# A helical minibinder against a PTS EIIA type-2 domain

The target is a PTS EIIA type-2 domain-containing protein from Bacillota, and the starting design is a 68-residue minibinder that lays two helices against it. All structures and binding outcomes here come from computation rather than measurement.

Target sequence: MVHNSKISDFISTDNIIVGMNAVSREDAIKQLSNILQKNGVVNDAEAFNQDVLAREKQSTTGIGNNIAIPHGKSASVTIPSFIFAKNNSLLEWDSLDGSQVDIIFLMAIQEKDERNEHLEMLANISSRLMDDQFVENIKKENDPQRLLKIFTKN

Starting design: MSKELEKLAKRLKNAKMIYFFMSSELKEELEESKDPEEKEMIKRLREKLKKDFKKREKEILEKIEEAQ

Predicted complex (target, then binder):
């Protein structure tokens, strides 16, 4: 059961990318930052890209099981959101379990976090990622509309 | 079964890693916050995360016991 409807407030099929062809962690973050700008989530893709990379240098967001959750608090974020991507190849991410990454949840966090809903979203996604069935479902599914239902179904 | 136990052990390890990762992130946010309402919300999120992890841990440990 989906634990909250706030995930649906932050994602649409425009932010679900399947079949991405990034060649590295840095390339993946850059490509997704550009998409976030195109979708109006960020107003400066390069500034956002640099903020996410700066956070990534502090500690890896490769949390294991082929999944990474890169994120950045950035002045360039106009609408808090996340973008989900499935990459066609496995990427090195210095993951905590040594696995490579082909599933990416990139989170755009507003620098002024007055409502703190992004912290709730990040925690709830992390709770979902501990659920083996949820992980299996997102690994199998490649249709963006069905993925959206998986993310928003409780 | 050796393969089933290896899969279950990996699932438990992954759940622990996600839990400790996110719990640490929320702890940092809690320590940096100066807003009492924000602090209380972060504490509730950390408690919920712990509860969710304990539920998953219990489920996985029960399956490990059944496989032995």
């Amino acid at each position: 059961m989906v634990h909250n409807s706030k995930i649906s407030d932050f994602i649409s099929t425009d932010n679900i990318i399947v079949g991405m062809n990034a060649v590295s962690r840095e390339d993946a973050i850059k490509q997704l930052s550009n998409i976030l700008q195109k979708n109006g989530v960020v107003n400066d893709a390069e500034a956002f890209n640099q903020d996410v990379l700066a956070r990534e240098k502090q500690s890896t967001t490769g949390i294991g099981n082929n999944i990474a959750i890169p994120h950045g608090k950035s002045a360039s974020v106009t609408i808090p959101s996340f973008i989900f991507a499935k990459n066609n190849s496995l990427l090195e991410w210095d993951s905590l379990d040594g696995s490579q990454v082909d599933i990416i949840f990139l989170m755009a966090i507003q620098e002024k976090d007055e409502r703190n809903e992004h912290l709730e979203m990040l925690a709830n996604i992390s709770s979902r990622l501990m659920d083996d069935q949820f992980v299996e479902n997102i690994k199998k599914e490649n249709d963006p509309q069905r993925l959206l239902k998986i993310f928003t179904k409780n | 079964m050796s393969k089933e136990l290896e899969k279950l052990a990996k699932r438990l390890k992954n759940a622990k890693m996600i839990y400790f990762f996110m719990s640490s992130e929320l702890k940092e946010e809690l320590e940096e916050s100066k807003d009492p309402e924000e602090k209380e919300m972060i504490k509730r999120l950390r408690e919920k995360l712990k509860k969710d992890f304990k539920k998953r841990e219990k489920e996985i440990l029960e399956k490990i016991e059944e496989a032995q």

On binder helix 1, Ile18, Phe21 and Met22 cover a largely nonpolar surface that includes target Ile63, Ile69, Leu122, Leu129 and Met130. Helix 2 rests Ile42 and Leu45 on target Leu119, and Phe53 on target Met130. Binder Arg11, Glu25 and Arg56 form salt bridges with target Asp132, Arg55 and Asp131, respectively. Each design is built on and compared with the best so far, called the reference.

## 1. p.Arg11His

Against the target, the p.Arg11His form is predicted to perform better than the starting design, and it becomes the reference. On helix 1, the salt bridge to target Asp132 gives way to a hydrogen bond with the same residue. Histidine is shorter and less flexible than arginine, so it may engage that carboxylate at a smaller cost in ordering.

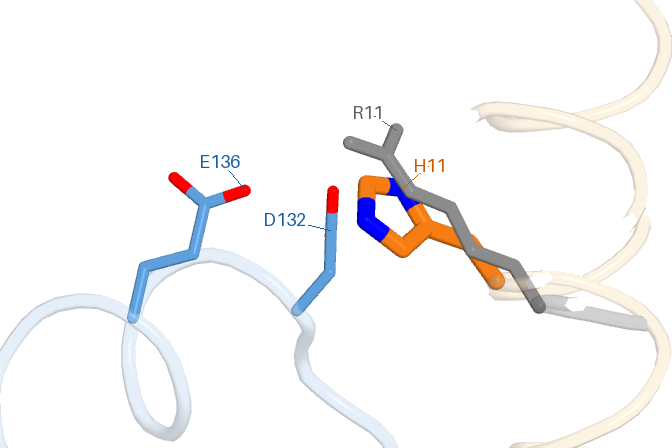
The p.Arg11His site, with the old side chain gray, the new one orange, and target Asp132 and Glu136 blue. Here and below, any dashes link polar atoms that lie close in one sampled model; only those that persist from model to model count as bonds in the text.

## 2. p.Arg56His

In the p.Arg56His variant, the binder's modelled hold on the target is stronger, and the mutation is carried forward. This helix 2 residue stays against target Met130 and Asp131 but gives up its salt bridge to the latter. Meanwhile, binder His11 switches its hydrogen bond from target Asp132 to Glu136 and reaches target Val135, so the benefit may come partly from adjustments nearby.

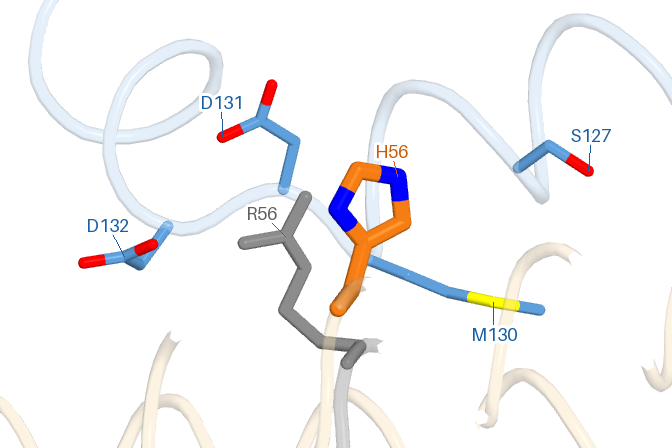
The p.Arg56His site with target Ser127, Met130, Asp131 and Asp132.

## 3. p.Met22Leu + p.Glu29Tyr + p.Arg44Glu + p.Phe53Lys

For the p.Met22Leu + p.Glu29Tyr + p.Arg44Glu + p.Phe53Lys variant, the predicted strength of binding shrinks, so the reference stands. Binder Leu22 and Tyr29 keep their predecessors' partners, and Glu44 only grazes the target's N-terminus. Binder Lys53 hardly reaches target Met130, where phenylalanine lay before. Losing that nonpolar contact is a plausible cause, though it is not tested alone.

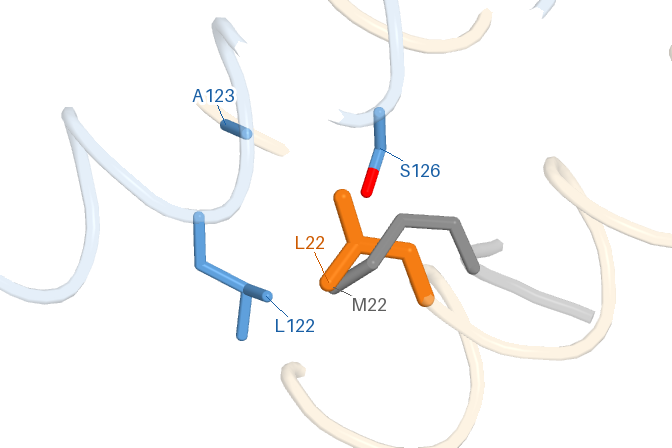
The p.Met22Leu site with target Leu122, Ala123 and Ser126.

## 4. p.Glu38Gln

Carrying p.Glu38Gln, the binder is expected to bind like the reference, and the mutation is not kept. Acid and amide both hydrogen-bond to target Asn116 from helix 2, which suggests that this contact needs no charge.

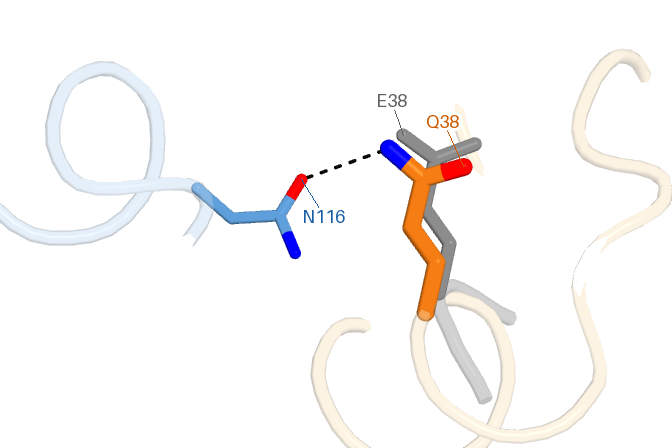
The p.Glu38Gln site beside target Asn116.

## 5. p.Met22Ala

The p.Met22Ala form is computed to perform on a par with the reference, which is retained. Methionine lies across target Leu122, Ala123 and Ser126, whereas alanine only brushes this stretch. Either the long side chain adds little, or other changes compensate, such as binder Glu25 settling against target Leu122.

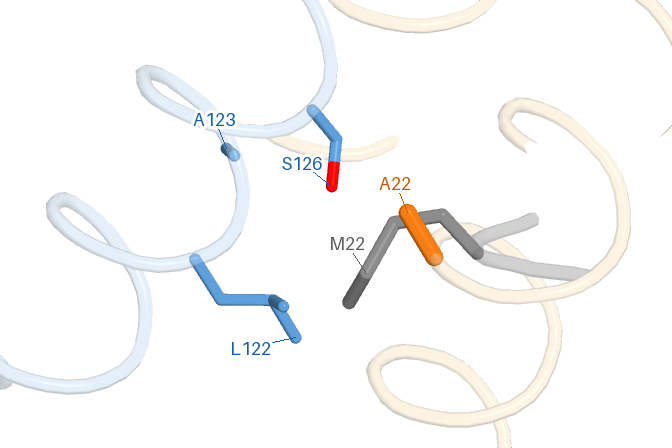
The p.Met22Ala site with target Leu122, Ala123 and Ser126.

## 6. p.Glu28Arg

In the p.Glu28Arg variant, the predicted hold on the target is essentially unchanged, and the reference stays. Neither side chain makes a lasting contact with the target from this helix 1 position, which probably explains why reversing the charge matters so little.

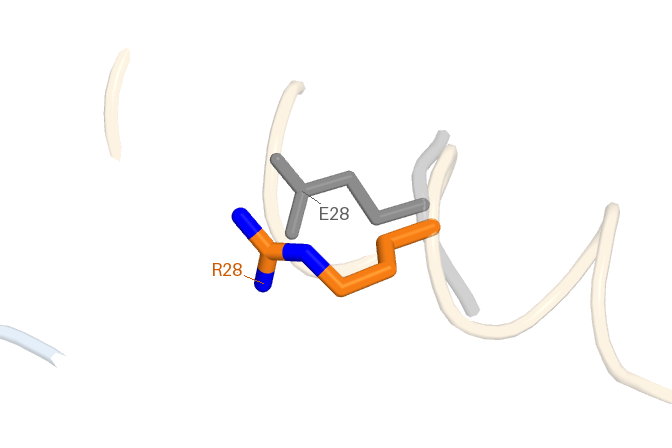
The p.Glu28Arg site, with no target residue near enough to draw.

## 7. p.Ile18Val

For the p.Ile18Val variant, the computed strength of binding falls, so isoleucine stays. Valine still meets target Ser126, Leu129 and Met130 but, being a carbon shorter, misses Ile63 on a target loop. In this reference, spanning the gap between target helix and loop appears to matter, although contacts also shift elsewhere.

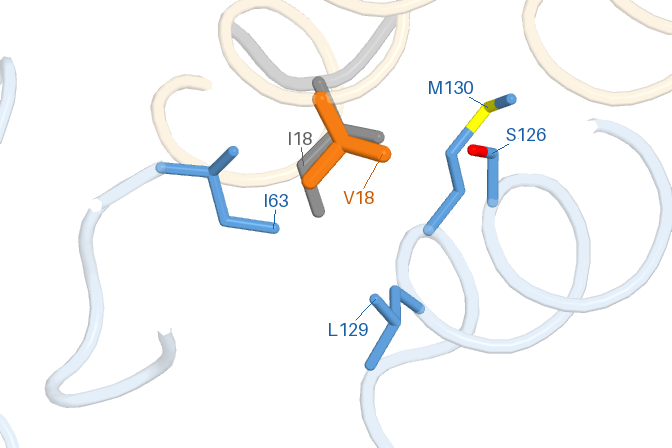
The p.Ile18Val site among target Ile63, Ser126, Leu129 and Met130.

## 8. p.Asn14Asp + p.Met22Ala + p.Glu25Tyr + p.Met41Leu

Carrying p.Asn14Asp + p.Met22Ala + p.Glu25Tyr + p.Met41Leu, the binder is predicted to bind better than the reference, and all four mutations go forward.

Binder position 25 trades a salt bridge with target Arg55 for an aromatic ring against target His71 and Leu122. Binder Ala22, a helical turn away, makes only glancing contact and may leave room for that ring. Binder Asp14 and Lys10 both gain hydrogen bonds to target Asn65, although the new acid sits near the similarly charged target Asp97. On helix 2, Leu41 keeps target Asn116 and adds Glu120.

Burying a ring can be worth more than an exposed ion pair, but no single mutation can take the credit. Only p.Met22Ala has been tried alone, and it is neutral there.

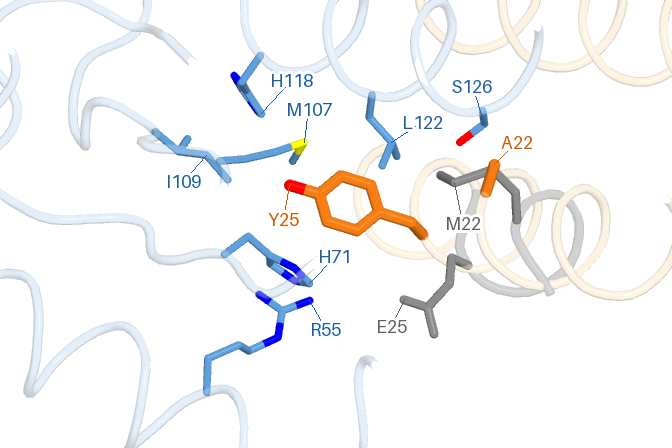
The p.Glu25Tyr + p.Met22Ala sites with target residues including Arg55, His71, Leu122 and Ser126.

## 9. p.His11Lys + p.Phe21Ser + p.Ala22Leu + p.Glu38Lys

Against the target, the p.His11Lys + p.Phe21Ser + p.Ala22Leu + p.Glu38Lys form is predicted to perform far worse than the reference and is dropped. Binder Ser21 retains target Ile63 but loses the ring's contacts with target Ile69 and His71, while binder Lys38 brings positive charge close to target Lys73. Either could be costly. Salt bridges from binder Lys11 to target Asp132 and Glu136 do not rescue the design, nor does binder Leu22 reaching target Ile63.

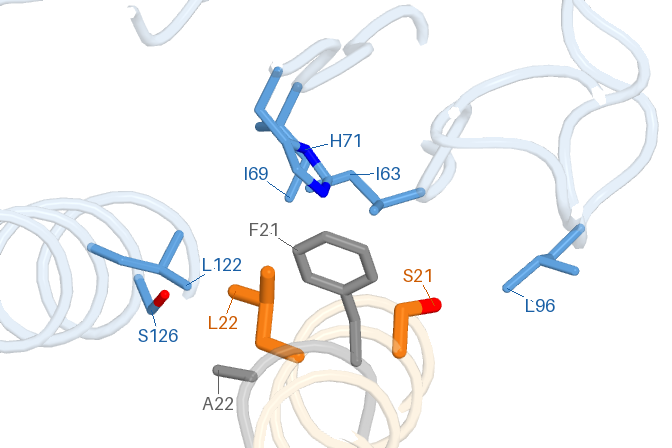
The p.Phe21Ser + p.Ala22Leu sites with target residues including Ile63, Ile69, His71 and Ser126.

## 10. p.Ile18Leu + p.Phe21Leu + p.Leu41Lys + p.Arg44Leu

In the p.Ile18Leu + p.Phe21Leu + p.Leu41Lys + p.Arg44Leu variant, the modelled hold is weaker, and the reference stands. Binder Leu18 keeps the same partners, but Leu21 leaves target Ile63, Ile69 and His71 for Leu96. Binder Lys41 and Leu44 have no persistent partner on the target. The whole binder also shifts, losing hydrogen bonds to target Asn65 and Asp132, so the damage may be spread across the interface.

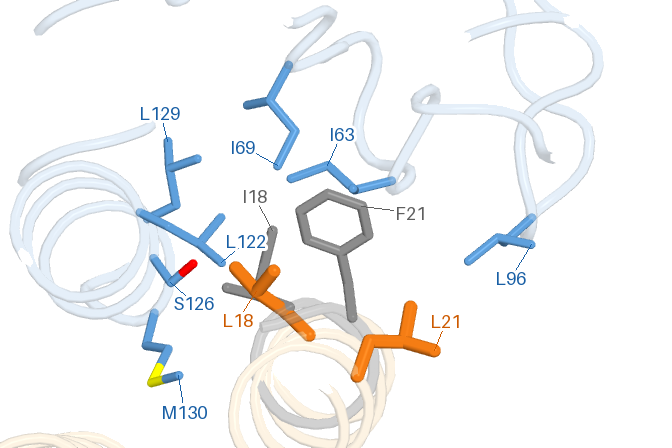
The p.Ile18Leu + p.Phe21Leu sites with target residues including Ile63, Ile69, Leu96 and Met130.

## 11. p.Glu38Gln

For p.Glu38Gln on the current reference, the predicted strength of binding persists, and glutamate is again retained. Glutamine stays against target Leu119 but this time loses target Asn116, suggesting that this particular contact contributes little.

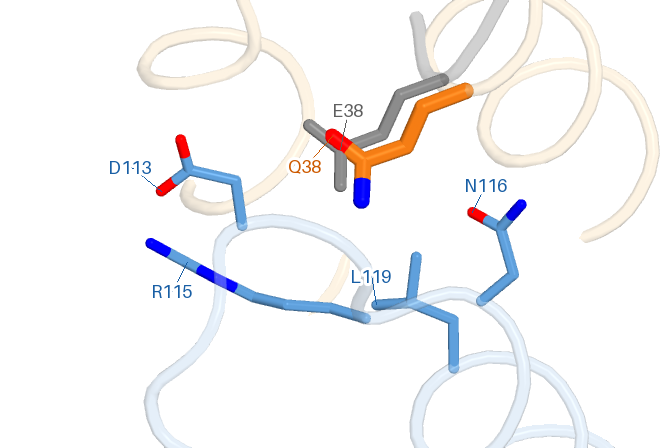
The p.Glu38Gln site with target Asp113, Arg115, Asn116 and Leu119.

## 12. p.His11Asp + p.Phe21Leu + p.Leu41Val + p.Leu49Phe

Carrying p.His11Asp + p.Phe21Leu + p.Leu41Val + p.Leu49Phe, the binder is expected to bind far worse than the reference, and none of these is kept. Binder Asp11 replaces a hydrogen bond to target Asp132 with a close approach of two acids. Binder Leu21 again misses target Ile69 and His71, and binder Val41 loses target Glu120. On helix 2, the bulkier Phe49 keeps target Met130 but exchanges target Ala123 for Ser126 and Ser127. Charge repulsion and the missing ring at position 21 are likely contributors, though their shares cannot be separated.

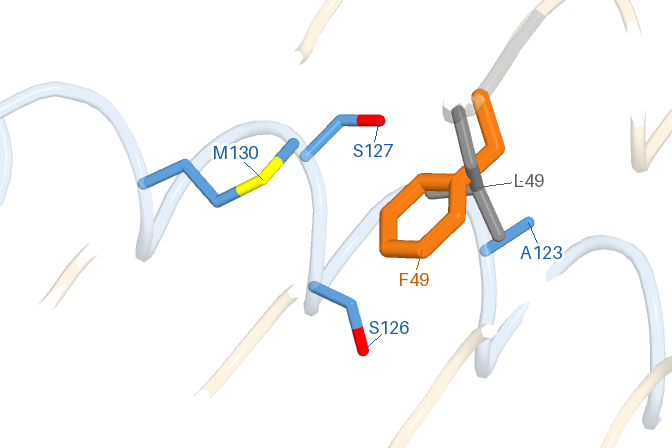
The p.Leu49Phe site with target Ala123, Ser126, Ser127 and Met130.

## 13. p.Tyr19Phe

The p.Tyr19Phe form is computed to perform on a par with the reference and is not adopted. Either ring leans from helix 1 onto target Met130, so the hydroxyl appears dispensable.

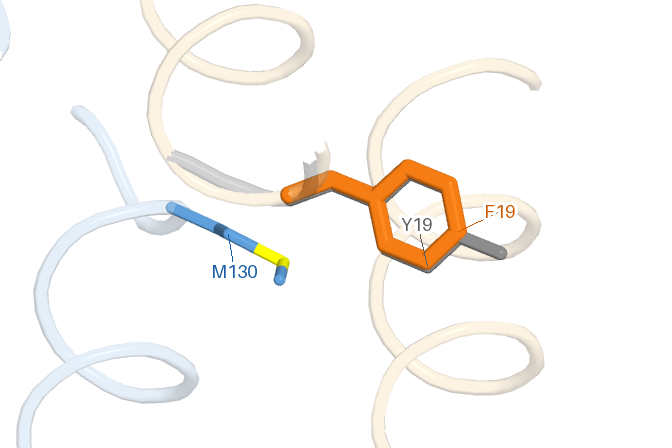
The p.Tyr19Phe site beside target Met130.

## 14. p.Met17Ile

In the p.Met17Ile variant, the predicted hold is about the same, so methionine stays. Isoleucine preserves the helix 1 contacts with target loop residues Leu96 and Asp97 and adds target Ile63. The contacts do not explain why that addition brings no gain.

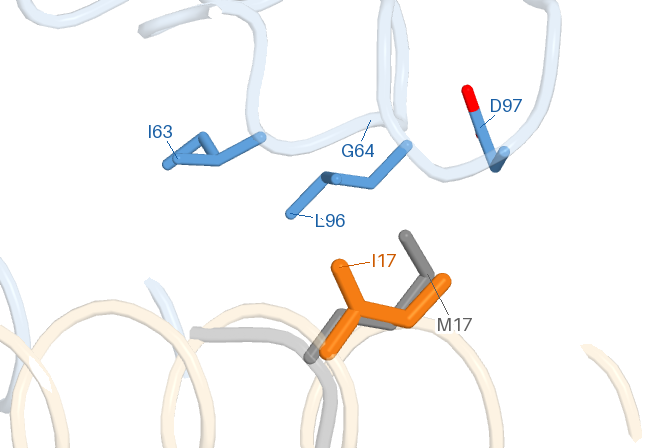
The p.Met17Ile site with target Ile63, Gly64, Leu96 and Asp97.

## 15. p.Ile18Val

For p.Ile18Val on the current reference, the computed strength of binding holds steady, and the mutation is not kept. Valine loses target Ile63 just as in design 7, now without a clear penalty. The interface inherited from design 8 may be better able to absorb that loss.

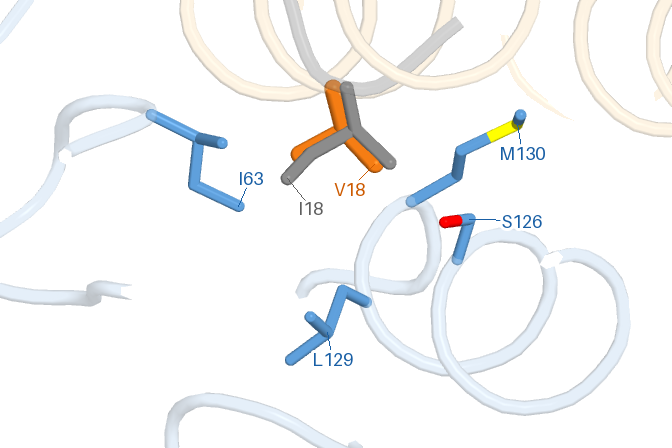
The p.Ile18Val site with target Ile63, Ser126, Leu129 and Met130.

## 16. p.Phe21Tyr

Carrying p.Phe21Tyr, the binder is predicted to bind like the reference, which stays in place. Tyrosine loses target His71 but still covers target Ile63 and Ile69. Together with the serine and leucine designs, this suggests that an aromatic ring suits that nonpolar patch.

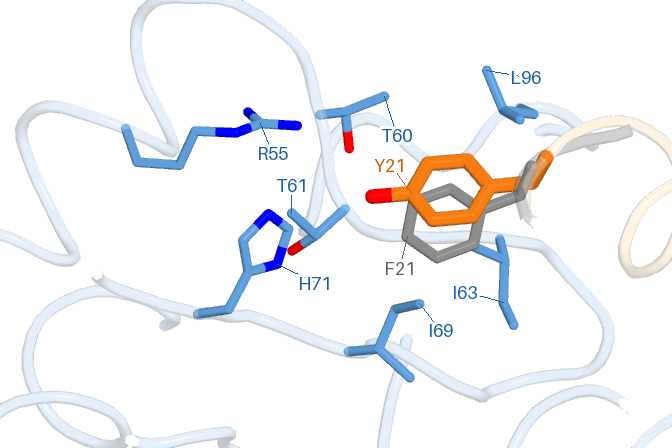
The p.Phe21Tyr site with target residues including Ile63, Ile69 and His71.

## The resulting design and what the target favors

The best is design 8, which is predicted to bind far better than the start. In full, it carries p.Arg11His + p.Asn14Asp + p.Met22Ala + p.Glu25Tyr + p.Met41Leu + p.Arg56His, and its interface is modelled with confidence.

Final sequence: MSKELEKLAKHLKDAKMIYFFASSYLKEELEESKDPEEKELIKRLREKLKKDFKKHEKEILEKIEEAQ

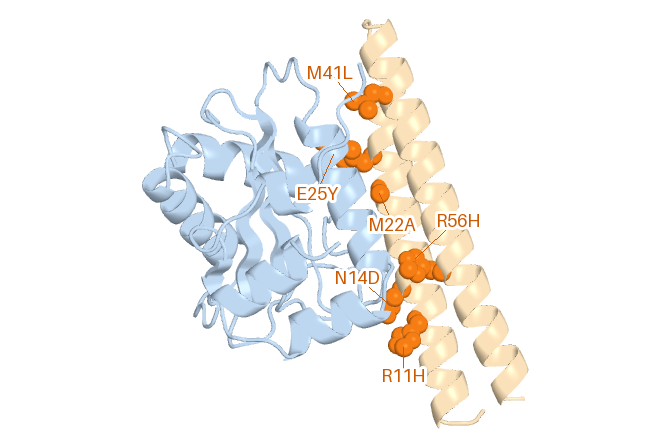
The whole final complex, with the target pale blue, the binder pale orange, and side chains that differ from the start as orange spheres.

The predictions favor a nonpolar core. On helix 1, that means an aromatic ring at position 21 over target Ile63 and Ile69, and isoleucine at 18, where valine is tolerated in only one of two backgrounds. On helix 2, Ile42, Leu45, Leu49 and Phe53 line the target helix bearing Leu119, Ala123 and Met130. Binder Asp14, Ala22, Tyr25 and Leu41 are favored as a set.

Near target Asp132 and Asp131, the predictions prefer histidine to arginine at binder positions 11 and 56, even at the price of salt bridges. Binder positions 17, 19 and 38 accept conservative changes, and 28 accepts a charge reversal.

The evidence on what to avoid is less direct, because it comes from combined mutations. It argues against removing the ring at binder position 21, putting lysine in place of the nonpolar residues at 41 or 53, and placing like charges beside target Asp132 or Lys73.